User: The target is the bacterial protein Polymer-forming cytoskeletal: MRTGFSGSEETLLGRGAEFNGTLTFKDSVRIEGKLTGEISSDGTLIIGEGGEVQAEIKVDTVIIQGRLVGNVQAKSAVELHATGFLKGNVTTVSLNIHKGAIFNGTSSMPEGPITAQPPVQTSTLPDL

The starting nanobody, numbered sequentially along its chain: QVQLVESGGGLVQAGGSLRLSCVVSGSVSSVESTGWYRQAPGKQRELVAAIYGKDVIIYVDSVKGRFTISKDNAKKTVYLQMNSLKPEDTADYFCNLKYRDGGEYDVWGQGTQVTVSS

This is the structural model for those sequences.
Amino acid sequence: MRTGFSGSEETLLGRGAEFNGTLTFKDSVRIEGKLTGEISSDGTLIIGEGGEVQAEIKVDTVIIQGRLVGNVQAKSAVELHATGFLKGNVTTVSLNIHKGAIFNGTSSMPEGPITAQPPVQTSTLPDL
Amino acid sequence: QVQLVESGGGLVQAGGSLRLSCVVSGSVSSVESTGWYRQAPGKQRELVAAIYGKDVIIYVDSVKGRFTISKDNAKKTVYLQMNSLKPEDTADYFCNLKYRDGGEYDVWGQGTQVTVSS
Repeated sequence: MRTGFSGSEETLLGRGAEFNGTLTFKDSVRIEGKLTGEISSDGTLIIGEGGEVQAEIKVDTVIIQGRLVGNVQAKSAVELHATGFLKGNVTTVSLNIHKGAIFNGTSSMPEGPITAQPPVQTSTLPDL
Repeated sequence: QVQLVESGGGLVQAGGSLRLSCVVSGSVSSVESTGWYRQAPGKQRELVAAIYGKDVIIYVDSVKGRFTISKDNAKKTVYLQMNSLKPEDTADYFCNLKYRDGGEYDVWGQGTQVTVSS
């Protein structure tokens, strides 16, 4: 039997933390301090209010409530919250930008099974 | 009453290896982080590597791929394995422990010198 929230524990890099380098983690990190460099994980990154990150990001999911400058590769999602600032290019399958957020950059979504579908239905198309 | 004792420094030729150890003495109830910092003459102390919580690890880029931080909770010891050493790694190396026990504590060791000759 599995509990509803087993497994993930969030580690906090608090407002006094300031790092230049490479951060790796497995589950979840919340950054409220300063980081410059690289962040790499298969887990969830949360840049909290007060967080200032200038880094190349490769994660599963990033939630941005603070400030991020750099390029983001997020396998599952980028959530840019109302207090968030993102400057850089984003590659992800899901990008949510909340009202009030600032995004200055480009986004791209990797090719997948989902096609653009205003009122027509399409499931697959033959190649040429 | 928490004290940190470093060992393992010394003189080594470039390309060589050293392993630093930091033994924590005293009772520590809630460790926030442990890490290694270094200070070369005329420079500010800089982070080398740290462990926060269970598995959050930070390395400064200049040591990434060459240095490995680890800990052994049973021995209350933090290690820094240093491979492919360069003259630029020459510095005093300091162990650091941040913990909570009724308040917030930030404890440093006395340092161990690493000298890498060309």

Advisor: All structures here, and all verdicts on whether binding rises, falls or holds, are computed rather than measured.

User: What do I57V and Y59S, in the binder's CDR2, do?

Advisor: The predicted effect is positive, making this the incumbent. Both positions keep their backbone hydrogen bonds, 57 to target T24 and 59 to target T22, a strand-like pairing that needs no particular side chain. The pose shifts: binder V24, V31 and K71 reach target F5, while D61 and K64 leave T22. Neither mutation can be credited individually.

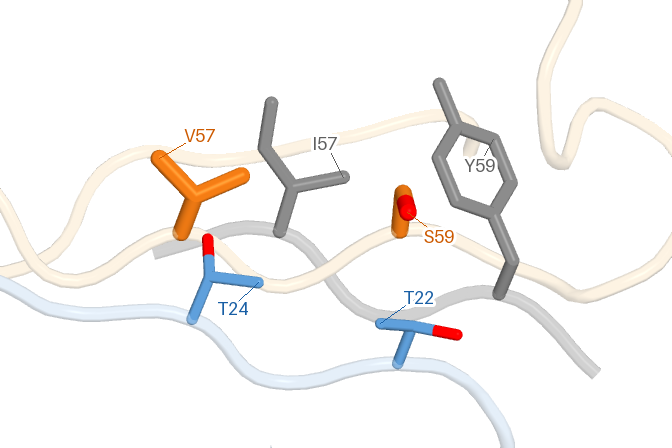
I57V and Y59S beside target T22 and T24, with old side chains gray, new ones orange and target residues blue. In every panel, a dashed line is a polar contact in that particular model; only those that persist from model to model count as bonds in the text.

User: What about Y52L in CDR2 with E104L in CDR3?

Advisor: The modelled interaction gets much stronger, and both mutations join the incumbent. Y52 lay against target L13 and F19, whereas L52 keeps only L13. E104 had no lasting contact, but L104 rests on target G16 and A17, plausibly a better setting for a nonpolar side chain. The pose moves again: binder V31 and K71 leave F5, E32 hydrogen-bonds to the target's G14 backbone, I58 reaches G21, and D61 recovers T22.

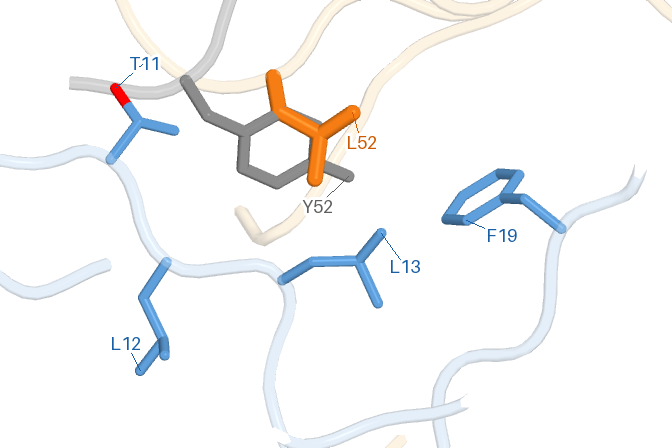
Y52L with target T11, L12, L13 and F19.

User: And I58K in CDR2?

Advisor: It is computed to be highly unfavorable, so the incumbent stays. I58 sits against target F19, G21 and L23, and with lysine no reliable pose emerges. Burying a charge on that hydrophobic patch is probably costly.

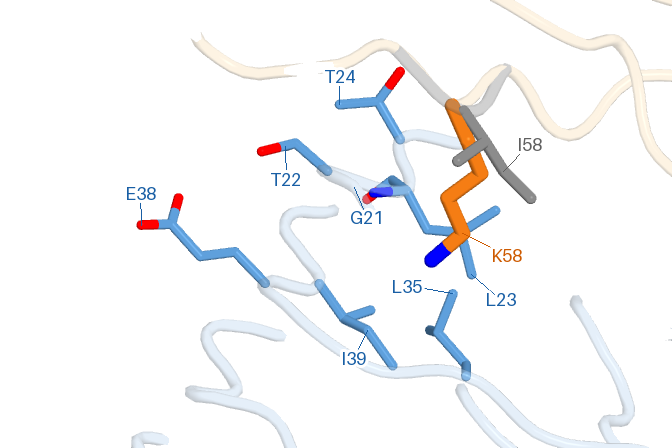
I58K overlaid on the earlier pose, near target G21, L23, L35 and E38.

User: How do E32F in CDR1 and K98F in CDR3 fare?

Advisor: Their predicted effect is strongly negative, and they are dropped. E32 hydrogen-bonded to the target's G14 backbone and K98 leaned on F19, but the variant cannot be placed with confidence. Phenylalanine cannot make that hydrogen bond, and either ring might crowd the interface.

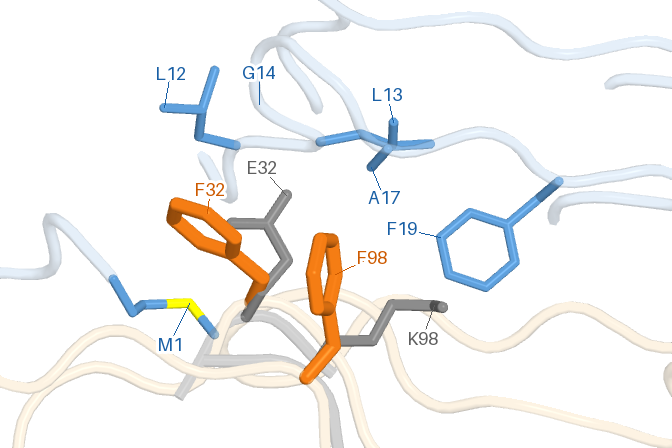
E32F and K98F overlaid on the earlier pose, near target L13, G14, A17 and F19.

User: What happens with S33Y in CDR1 and R100H in CDR3?

Advisor: The modelled interaction gets far weaker, leaving the incumbent in place. Y33 presses on target F19, which serine only grazed. However, H100 loses arginine's hydrogen bonds to the target backbone at G14 and R15, and binder E32 also lets go of G14. Losing hold of this loop may outweigh the added packing.

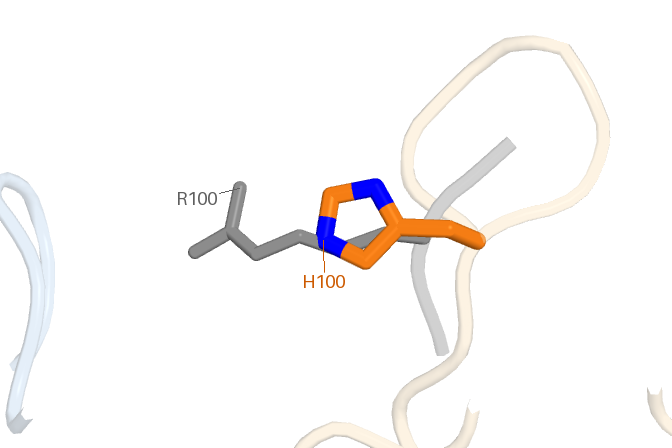
R100H with the old binder overlaid on the new pose and no target residue near enough to draw.

User: What does G53K do in CDR2?

Advisor: It is computed to be very unfavorable and is not kept. Glycine skimmed target T11, and lysine only brushes T11 and L12. Binder L52 and V56 pick up L12, but V56 loses T11 and V29. The long side chain seems to disturb nearby packing without forming a good contact itself.

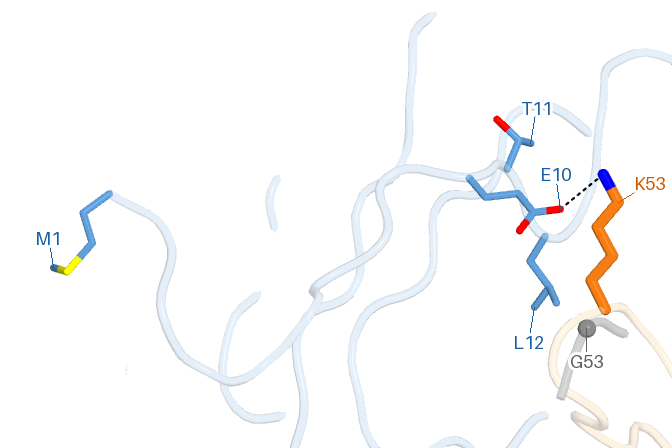
G53K with target M1, E10, T11 and L12.

User: Suppose CDR2 takes D55L and S59R.

Advisor: The predicted effect is sharply negative, so neither carries forward. Leucine removes a like-charge pairing between D55 and target D27, and arginine could in principle keep the backbone bond from 59 to target T22. Yet no dependable pose results, and the earlier contacts do not explain why.

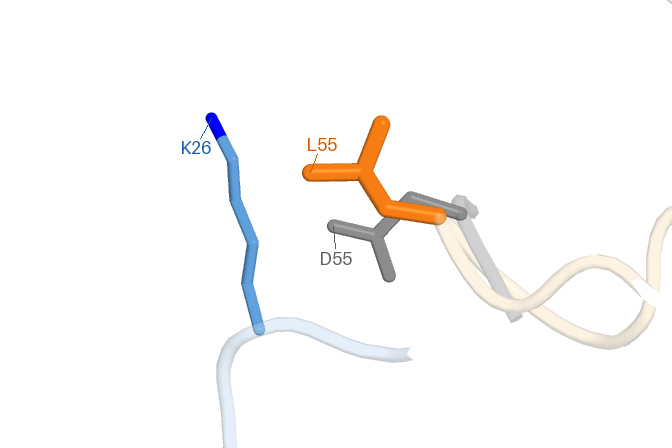
D55L beside target K26.

User: And V56L in CDR2 with R100F in CDR3?

Advisor: The incumbent holds, as the modelled interaction gets much weaker and the pose becomes uncertain. V56 nestled among target T11, L23, F25 and V29, where leucine may be too large. Phenylalanine also lacks the donors that R100 offered the G14 and R15 backbone. Either could be responsible.

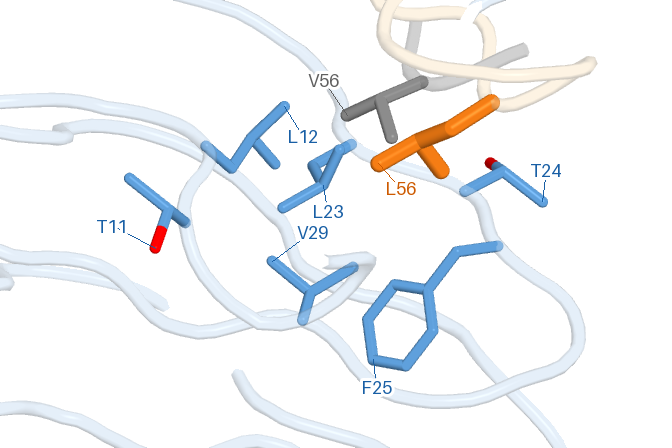
V56L among target T11, L23, F25 and V29.

User: What about V31N in CDR1?

Advisor: It is computed to be unfavorable and is set aside. Neither valine nor asparagine holds a steady target contact here, so the contacts leave the result unexplained.

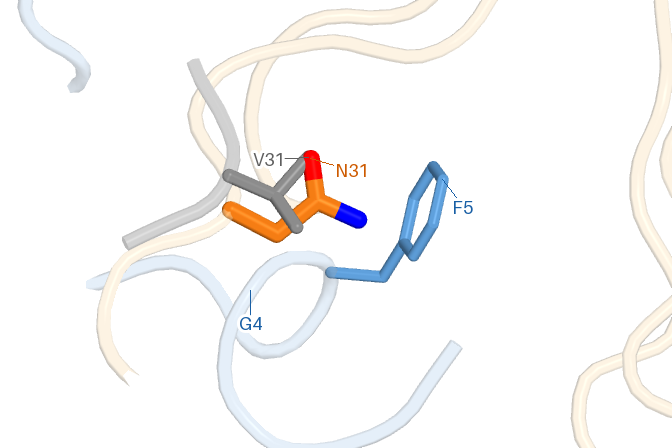
V31N near target G4 and F5.

User: How does I58M compare with the incumbent?

Advisor: The predicted effect is strongly negative, so isoleucine stays. Methionine retains target F19 and L23 but misses G21. Binder V28 and V31 gain contacts near the target's N-terminus, while K98 loses F19 and R100 loses G14. Hydrophobicity alone seems insufficient, and isoleucine's shape may help seat the whole binder.

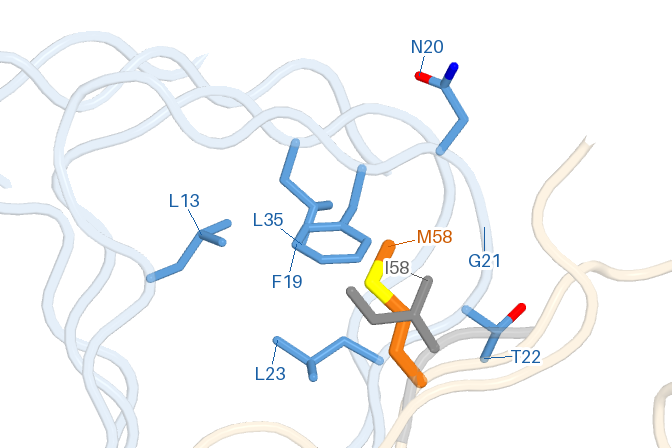
I58M with target L13, F19, G21, L23 and L35.

User: What do K54Y and I58F do in CDR2?

Advisor: The modelled interaction gets far weaker, and both are discarded. K54 only just reached target T11, while I58 covered F19, G21 and L23. The variant has no trustworthy pose. A ring may fit poorly at 58, though K54Y could contribute.

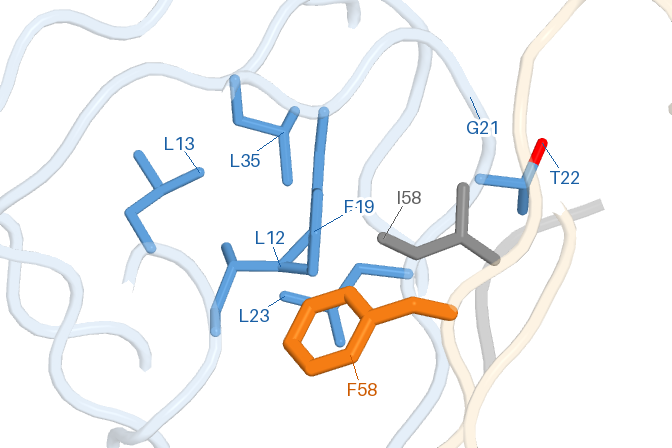
I58F with target L13, F19, G21, L23 and L35.

User: And L52F in CDR2 with R100G in CDR3?

Advisor: The pair is computed to be unfavorable, so the incumbent remains. F52 keeps target L13 and adds F19, and binder I58 gains L35. But glycine gives up R100's bonds to the G14 and R15 backbone, L104 loses A17, and V56 loses L23. The extra aromatic contact apparently does not compensate.

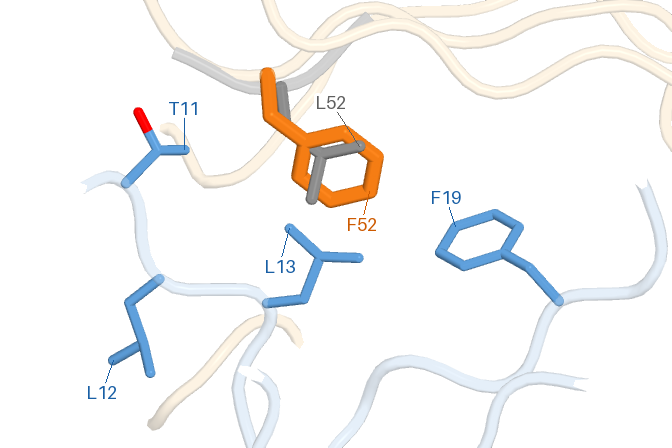
L52F with target T11, L12, L13 and F19.

User: What comes of S33A in CDR1 with I58T?

Advisor: The predicted effect is heavily negative, and neither is adopted. S33 had little contact with target F19, whereas I58 was well packed, and the variant finds no convincing pose. Threonine is branched like isoleucine but smaller and polar, so it probably covers F19 and L23 poorly, although this trial does not isolate it.

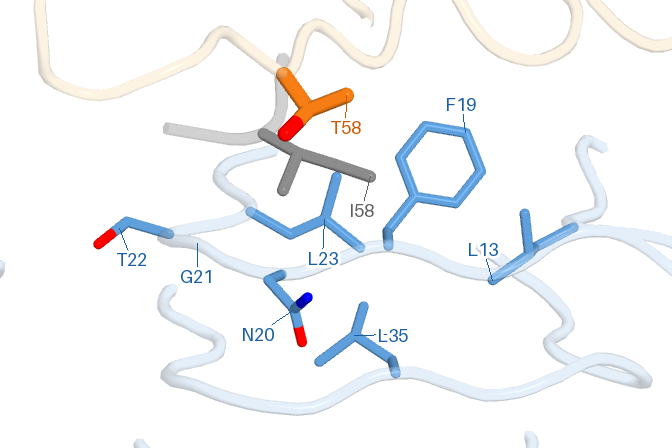
I58T with target L13, F19, G21, L23 and L35.

User: How about V57P in CDR2 with R100N?

Advisor: The modelled interaction gets much weaker, with no reliable pose, so the incumbent is unchanged. Proline lacks a backbone NH and could break the pairing of 57 with target T24. Asparagine may be too short to reach the G14 and R15 backbone as arginine did.

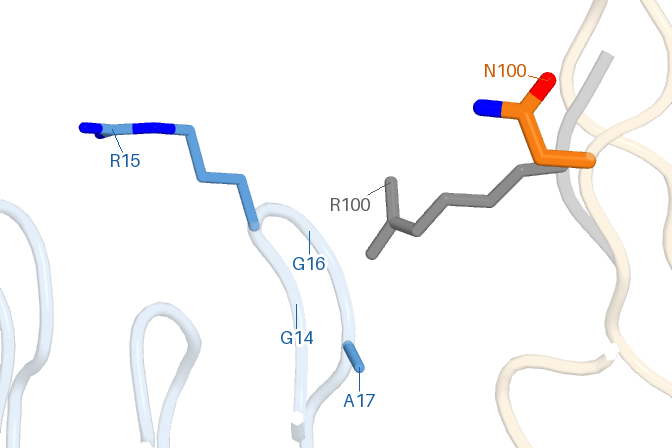
R100N overlaid on the earlier pose, near target G14, R15, G16 and A17.

User: What if V31N comes with G102D in CDR3?

Advisor: That is computed to be very unfavorable and is not retained. Neither position has a stable target contact before or after. The drop exceeds that of V31N alone, suggesting that G102D adds a cost, but the contacts do not reveal its source.

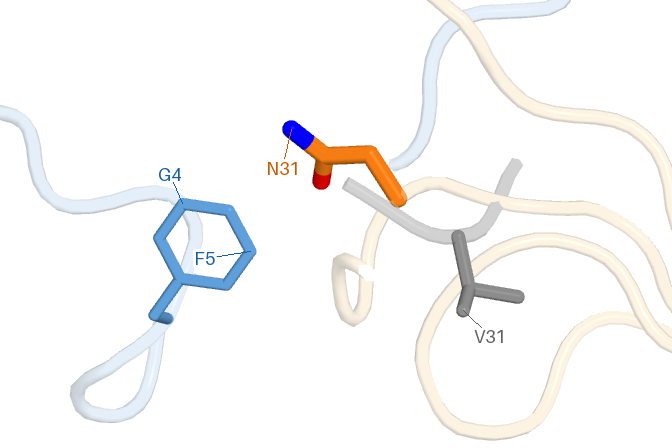
V31N near target G4 and F5, with the old binder overlaid on the new pose.

User: What does G53D do in CDR2?

Advisor: The predicted effect is positive, and this becomes the incumbent. Where glycine merely grazed target T11, aspartate rests against it and forms a hydrogen bond. This comes despite binder V56 losing L23 and K64 losing its salt bridge to target E38. A short hydrogen-bond acceptor appears to suit this spot better than the long, positive lysine.

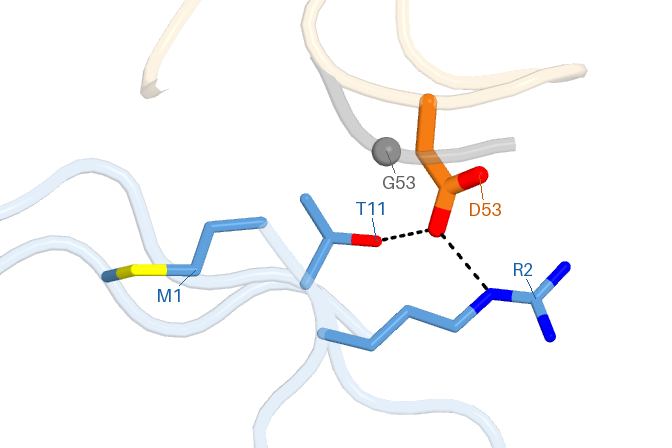
G53D with target M1, R2 and T11.

User: Which design comes out best overall?

Advisor: The one carrying Y52L, G53D, I57V, Y59S and E104L, which has a confidently modelled interface and a predicted interaction much stronger than the start's: QVQLVESGGGLVQAGGSLRLSCVVSGSVSSVESTGWYRQAPGKQRELVAAILDKDVVISVDSVKGRFTISKDNAKKTVYLQMNSLKPEDTADYFCNLKYRDGGLYDVWGQGTQVTVSS

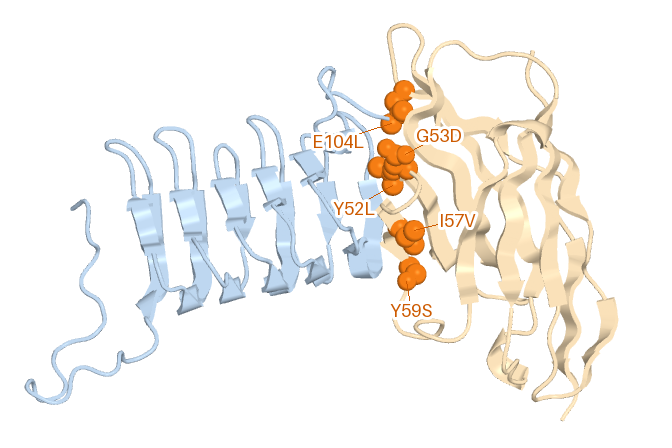
The final complex, with the target pale blue, the binder pale orange and side chains changed from the start as orange spheres.

User: What does this target want from a binder?

Advisor: The predictions favor a CDR2 that pairs its backbone with the target's strand, 57 to T24 and 59 to T22, with valine and serine serving well. Beside that, they favor aliphatic side chains: L52 on target T11 and L13, V56 on T11, F25 and V29, and especially I58 on F19, G21 and L23. Binder A50 and K98 also cover F19.

Polar contacts surround this patch, with binder D53 bonding to T11 and D61 to T22. At the target's loop, the predictions favor E32 and R100 bonding to the backbone around G14, and a nonpolar L104 over G16 and A17.

They argue against lysine at 53, lysine or methionine at 58, and asparagine at 31. Other replacements of I58, any loss of R100, proline at 57 and added aromatic bulk also look risky, though that evidence comes only from paired mutations.